# Nanobody variants against an Ig-like domain-containing protein

The target was an Ig-like domain-containing protein from Chordata.

Target sequence: MIFCYIFTGDVRQFSEFYFANEPQDMTVERDVPTMFNCMAIGNPKPTIEWKKDGTFLNLFGEMRRSILNNGSLRFSNIIHNKNEKPDEGLYQCVASVDSLGTIVSRMARLQVACKYISYSSNYGLMLDE

Starting nanobody (VHH) sequence: QLQLVESGGGLVQAGGSMRLSCAASGTIELYYMGWHRQAPGKQRELVARIAGRRIDYDDSVKGRFTISRDNTKNTVYLQMNSLKVEDTAVYYCAAQPVAGQGGVNEKPYWGQGTQVTVSS

Predicted complex (target, then binder):
């Protein structure tokens, strides 16, 4: 997205500020690695944060989940137990540039499948025997 | 586009061992990496797959076959022990992105296959 000049006289050029990649809905199995893509373009480089179910994730010191240099949210493995489903939910990438404000991505749903059927059997995802 | 090259197939006597390798042209970390096999007149079937620390085997090979990977070499291995004549097939390496990686609708990438023949 490109912002145009708005003022005359002491005009400053507005920089582009937009998402080049946004997260998409996904279905994964437990115990596998995965990643939500996000890339924001801006000058200076946008700061990326992530929300889950409307709340900012606090990833300080955490090893299982991390935000990559390009802004993507990476899981080293997905946790999904019968009583604990911490990773399922709605995720949103949040990009900020102090001088330009904040933009938010589409929301993306993470679902955990009970069982994958092998792709060699020509079944799609989510088919349970 | 990920390219896969299998090696290590050949002729082996029943009860013997063989190790297959699959070298990938790129990073394999976020893929289901798997070995499939196709015996003459049969459909291609999954033998083993690995994603992260998750490993699944077909019941017919459990305890005899071991899948492993080396992410730094982008290579997946299949160690086959206690081979039986019924293990004779063309073995294919396959890669499918994990479901969270933009490529969930992509078909698996396949190698060319390597023949494994187990003689009695």

Nothing was tested at the bench, and all structures and changes in binding are a model's predictions.

## Around the target's Val32

Round 1 introduced Y32V+A51F into CDR1 and CDR2 of the nanobody (numbered sequentially along the chain), and computed binding went down sharply. In the starting design, binder Tyr32 hydrogen-bonded to target Glu29, lay against target Val32 and Tyr116, and made a backbone hydrogen bond with target Tyr119. Binder Ala51 also rested on target Val32. The variant could not be placed reliably, and either the loss of the tyrosine or the added bulk at 51 may have been responsible. The starting sequence remained the working design.

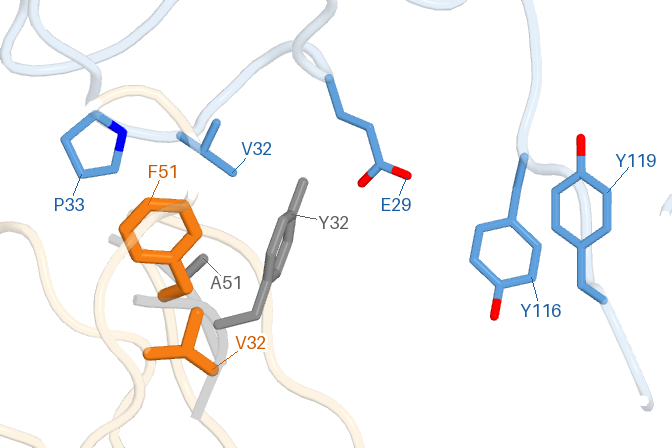
Y32V+A51F near target Glu29, Val32, Tyr116 and Tyr119, with old side chains in gray, new ones in orange and target residues in blue. Here and below, any dashes link polar atoms that lie close in one sampled model; only those that persist from model to model count as bonds in the text.

In round 2, the single mutation A51Y was expected to reduce affinity greatly. An aromatic ring replaced the methyl group that had touched target Val32, and no dependable complex emerged. Since binder Tyr32 was intact this time, a large residue at 51 was harmful by itself, probably for lack of room.

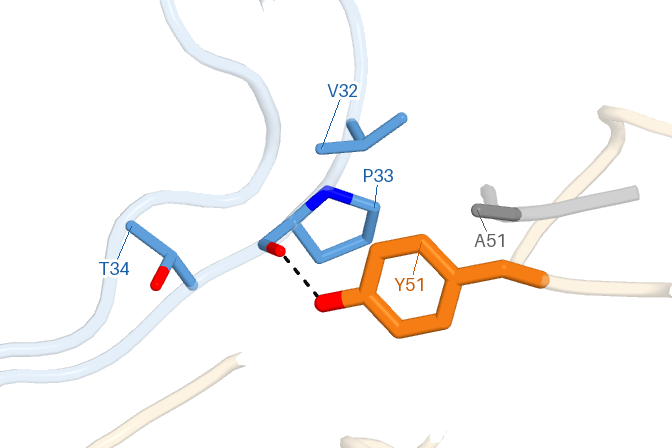
A51Y beside target Val32, Pro33 and Thr34.

## The surface surrounding the target's Pro33 and Thr34

Round 3 tested V98W+P108F in CDR3, and computed binding fell steeply. Binder Val98 had rested against target Thr34, and binder Pro108 against target Tyr119. The new arrangement was too uncertain to interpret. Tryptophan may have crowded the target, or removing proline may have loosened the loop, but the two effects were not separated.

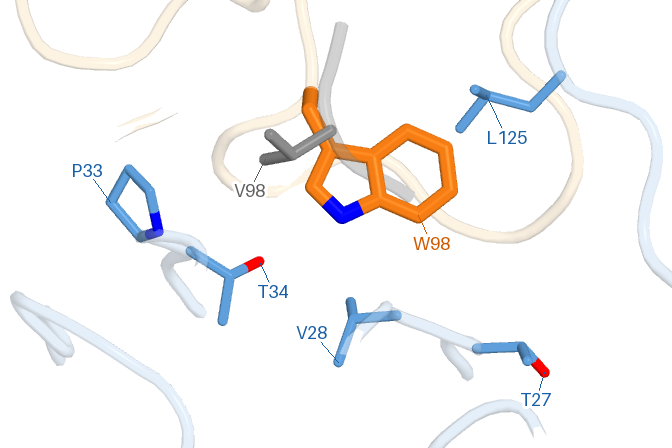
V98W with target Thr27, Val28, Pro33, Thr34 and Leu125.

The CDR2 mutation G52W, in round 4, was expected to reduce affinity by a wide margin. Binder Gly52 had only grazed target Pro33, and with tryptophan there the model found no convincing way to dock the nanobody. A glycine can matter despite making little contact, because it permits close approach and backbone angles that other residues disfavor.

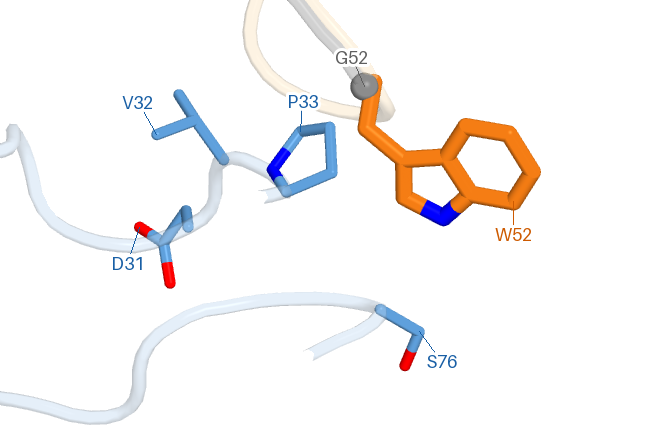
G52W near target Asp31, Val32, Pro33 and Ser76.

With A99I+G100E in round 5, computed binding dropped far below that of the working design. Both CDR3 residues had skimmed target Met26 and Thr27, with Ala99 also near target Val28 and Gly100 near target Thr34 and Met35. The variant yielded no trustworthy contacts. A branched side chain or an unpaired charge may have fitted poorly against these uncharged strand residues.

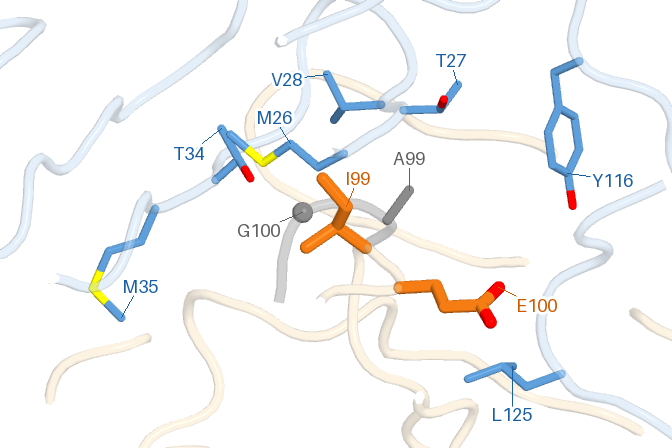
A99I+G100E with target Met26, Thr27, Val28, Thr34 and Met35.

Round 6 combined Y32I+R54T, a pair expected to reduce affinity severely. Binder Arg54, in CDR2, had formed a salt bridge with target Glu29, hydrogen-bonded to the backbone of target Arg30 and leaned on target Val32. Binder Tyr32 had engaged the same glutamate. The variant's placement was uncertain, but isoleucine has no hydroxyl and threonine lacks arginine's reach and charge, so both links to that glutamate were probably lost.

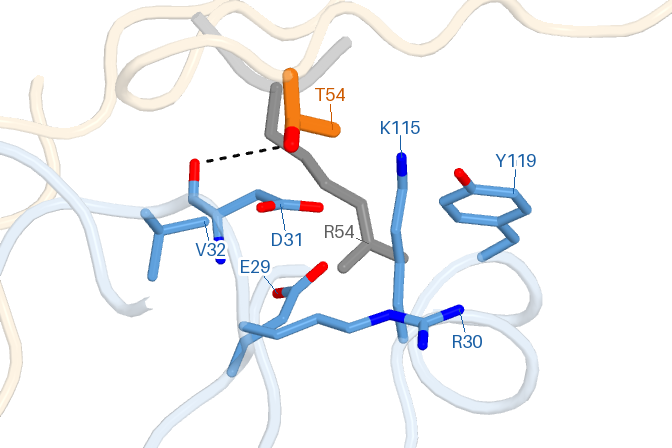
R54T beside target Glu29, Arg30, Asp31 and Val32.

In round 7, E29Q changed the binder's own Glu29, in CDR1, and computed binding went down a long way. This glutamate had formed a salt bridge with target Arg74, and no reliable complex was obtained without it. Glutamine is almost the same size but neutral, which suggests that the negative charge was the important property.

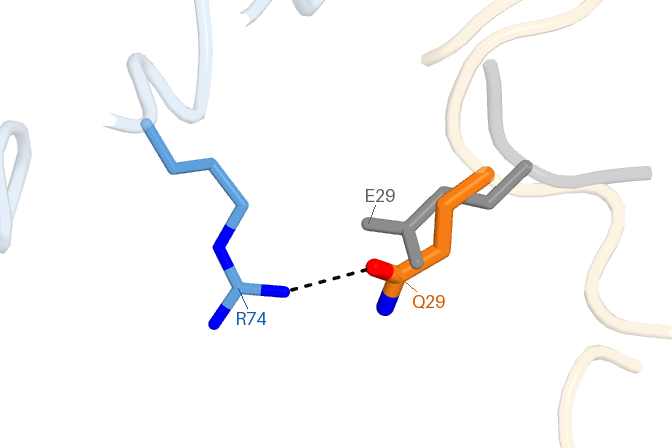
E29Q in the binder, with target Arg74.

Round 8 tried G52F, which was expected to reduce affinity strongly. The light touch of binder Gly52 on target Pro33 gave way to a poorly defined complex. Phenylalanine and tryptophan thus behaved alike, consistent with a need for either glycine's small size or its backbone freedom. The working design was still the starting sequence.

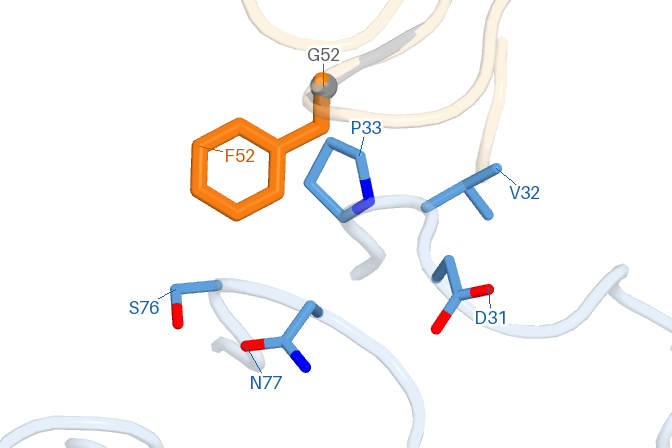
G52F, with the variant superimposed on the earlier design's pose, near target Asp31, Val32, Pro33, Ser76 and Asn77.

## CDR3 and the target strand from Met26 to Val28

Round 9 placed A99S+N105V in CDR3, and computed binding went up. Binder Ser99 settled against target Met26 and Val28, which alanine had only brushed. Binder Val105 lay against target Tyr119, whereas asparagine had had no stable partner. Elsewhere, binder Gly102 gained a main-chain hydrogen bond with the backbone of target Asp25, while binder His36 and Gln96 lost contact with target Tyr119. A nonpolar valine suits an aromatic neighbor, and the loop seemed to sit closer to the strand, but neither mutation could be credited alone. The pair entered the working design.

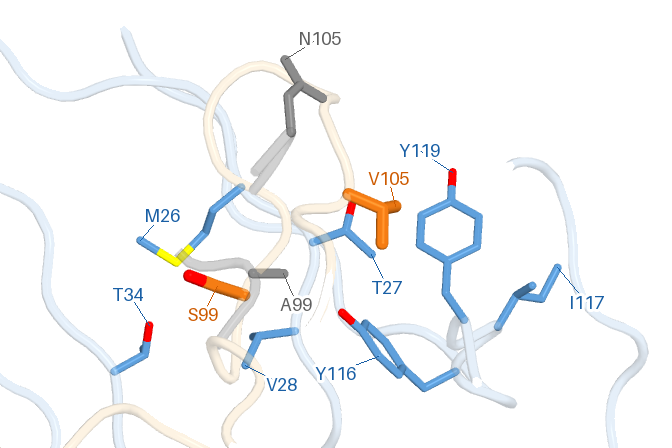
A99S+N105V with target Met26, Val28, Ile117 and Tyr119.

Y32K+G102K, in round 10, was expected to reduce affinity greatly. Binder Tyr32 had hydrogen-bonded to target Glu29 and lain against both it and target Val32, while Gly102 had supplied the backbone bond to target Asp25. The model could not settle on a structure for the variant. Lysine can in principle pair with glutamate, but it may have been a poor substitute for the ring at 32, or may have disturbed the loop at 102.

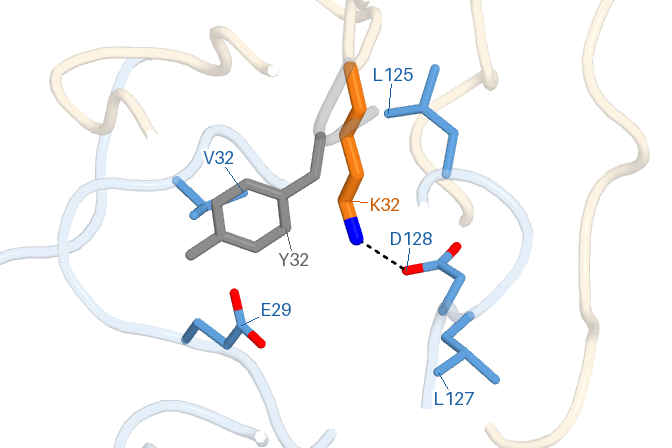
Y32K near target Glu29, Val32, Leu125, Leu127 and Asp128.

Round 11 made S99N+G100W, and computed binding was essentially unchanged. Binder Asn99 kept the contacts with target Met26 and Val28 and added a hydrogen bond to target Thr34. Binder Trp100 retained glycine's backbone hydrogen bond with target Thr27 and also reached target Leu125. The added contacts did not explain the flat result, and the pair was not carried forward.

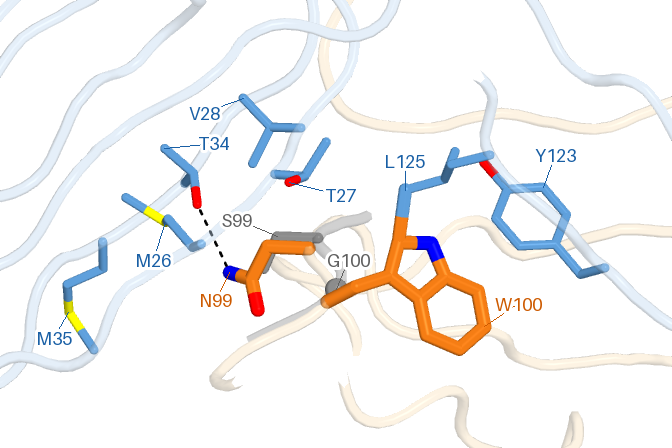
S99N+G100W with target Met26, Thr27, Val28, Thr34 and Leu125.

In round 12, G100Y alone was expected to enhance affinity. Binder Tyr100 made the same backbone hydrogen bond with target Thr27 as glycine had, and the neighboring binder Gln101 gained contact with target Met26. The benefit may therefore have been indirect, with tyrosine restricting a flexible loop to a useful shape. Tryptophan might have done likewise, but it had been tested only alongside S99N. G100Y joined the working design.

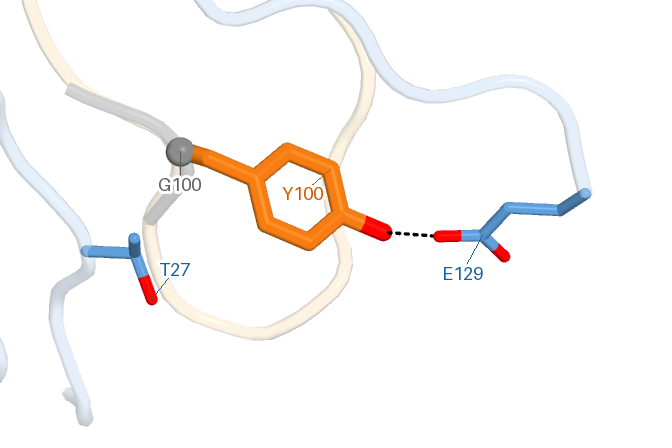
G100Y with target Thr27 and Glu129.

Round 13 paired CDR2 and CDR3 mutations in A51L+Q101Y, and computed binding went down heavily. Binder Ala51 had touched target Val32, and Gln101 had lain on target Met26 while hydrogen-bonding to the backbone of target Met35. No credible binding mode was found for the variant. Crowding at 51 would agree with rounds 1 and 2, although Q101Y may also have contributed.

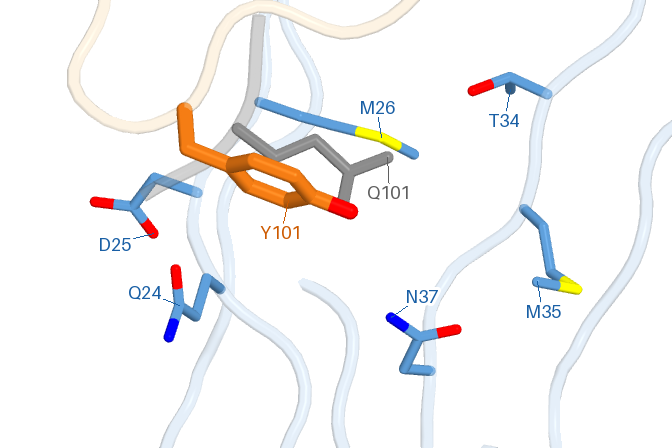
Q101Y near target Gln24, Asp25, Met26 and Met35.

In round 14, S99A+G102P sent computed binding up. The restored binder Ala99 kept contact with target Met26 but not Val28. Binder Pro102 rested against target Asp25 in place of glycine's backbone hydrogen bond, and Tyr100 now pressed on target Thr27. Binder Gln101 lost its contacts with target Met26 and Met35. Proline may have stiffened the loop enough to outweigh the lost hydrogen bonds, though its share was not isolated. Both mutations were kept in the working design.

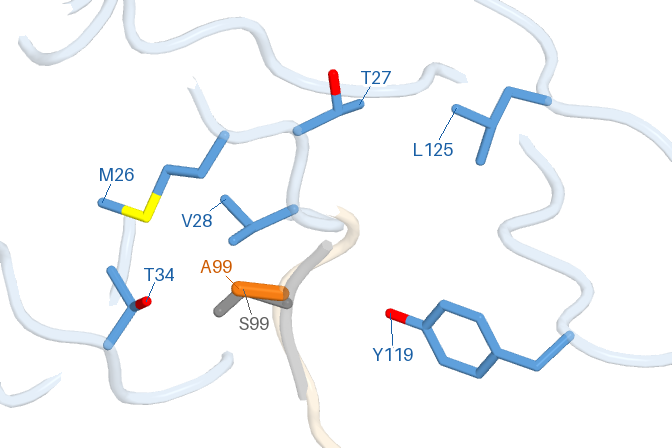
S99A beside target Met26, Thr27, Val28 and Thr34.

## The CDR2 arginines and the N-terminal half of CDR3

Round 15 tested R49N+Q96L, which was expected to reduce affinity. Binder Arg49 had formed a salt bridge with target Glu29, whereas Asn49 hydrogen-bonded to target Tyr119. Binder Leu96 lay against that tyrosine, as Gln96 again did in the working design. Binder Tyr32 and Arg54 both lost contact with target Val32, and Tyr32 picked up target Ile117. A weakened hold on the target's loop from Glu29 to Val32 was a plausible cause, although Q96L could not be cleared. The pair was set aside.

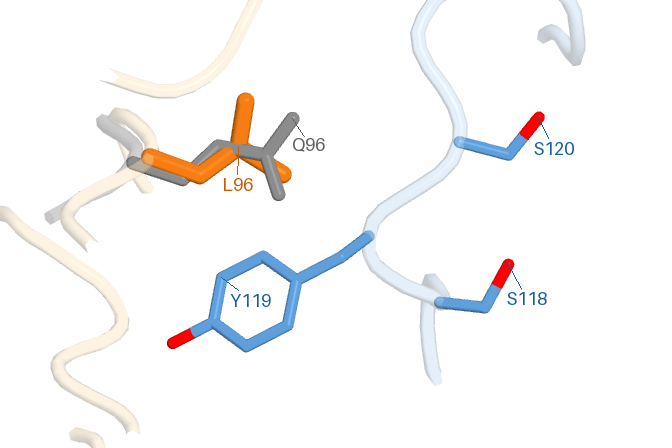
Q96L with target Ser118, Tyr119 and Ser120.

With R53N+Y100P in round 16, computed binding went down sharply. Binder Arg53 had leaned on target Asn77, but asparagine found no lasting partner. Binder Tyr100 had contacted target Thr27 and Leu125 and bonded to the Thr27 backbone, whereas Pro100 merely brushed target Met26 and Thr27. The nanobody also shifted on the target. Proline has no amide hydrogen and pairs poorly with a strand, which could explain the missing bond, though the loss at 53 may have mattered too.

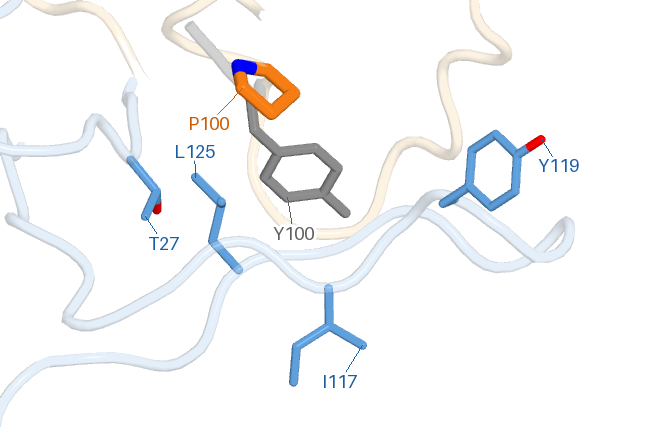
Y100P near target Thr27, Ile117, Tyr119 and Leu125.

The mutation in round 17, V98T, was expected to reduce affinity. Binder Val98 lay against target Val32 in the working design, and threonine kept that contact while adding a hydrogen bond to the backbone of target Pro33. The two side chains are similar in shape, so taking a hydroxyl out of water beside a nonpolar residue probably cost more than the bond returned. Valine was retained.

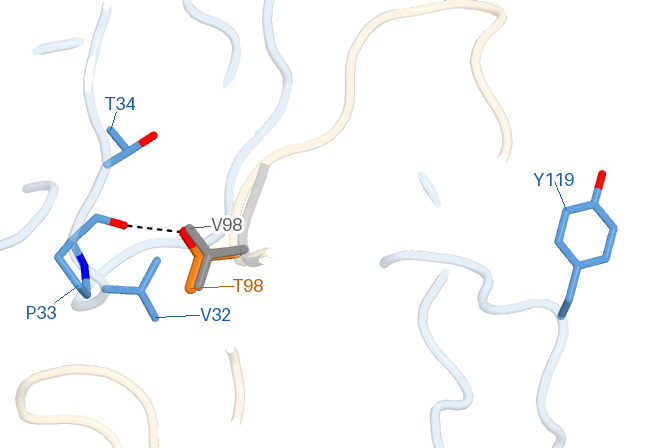
V98T beside target Val32, Pro33, Thr34 and Tyr119.

## The interface as a whole

The highest-ranked variant was the working design from round 14. It differed from the start by G100Y+G102P+N105V, its interface was predicted with confidence, and its computed binding was far stronger.

Final nanobody sequence: QLQLVESGGGLVQAGGSMRLSCAASGTIELYYMGWHRQAPGKQRELVARIAGRRIDYDDSVKGRFTISRDNTKNTVYLQMNSLKVEDTAVYYCAAQPVAYQPGVVEKPYWGQGTQVTVSS

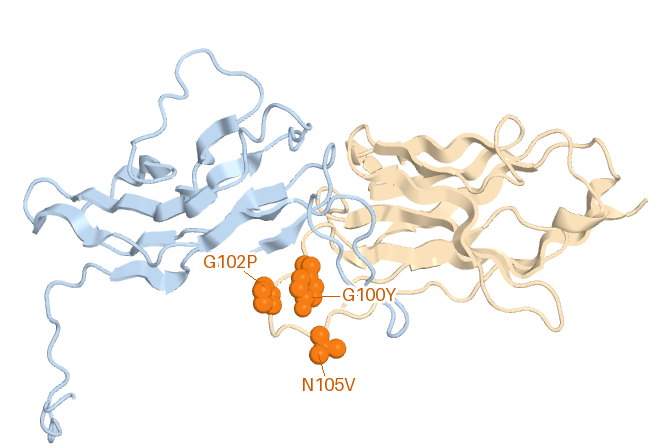
The whole final complex, with the target in pale blue, the binder in pale orange and side chains that differ from the start as orange spheres.

The predictions favored a binder that surrounded target Glu29 with the hydroxyl of Tyr32 and the positive charges of Arg49 and Arg54, and that offered a negative charge at binder position 29 to target Arg74. Target Val32 was best covered by binder Tyr32, Arg54, a small Ala51 and a nonpolar Val98. Around this center, binder Leu30 lay along target Pro33 to Met35, Arg53 met target Asn77, and Gln96 met target Tyr119.

In CDR3, the favored combination was a small residue at 99 against target Met26, tyrosine at 100 pairing through its backbone with target Thr27, and proline at 102 against target Asp25. Binder Val105 belonged to this combination, although its contact with target Tyr119 did not persist in the final complex.

The predictions argued most clearly against aromatic bulk at binder positions 51 and 52, neutralizing position 29, and threonine at 98. They also disfavored replacing Tyr32 or the CDR2 arginines and placing proline at 100, though that evidence came only from paired mutations. An extra hydrogen bond was not, by itself, a dependable sign of higher predicted affinity.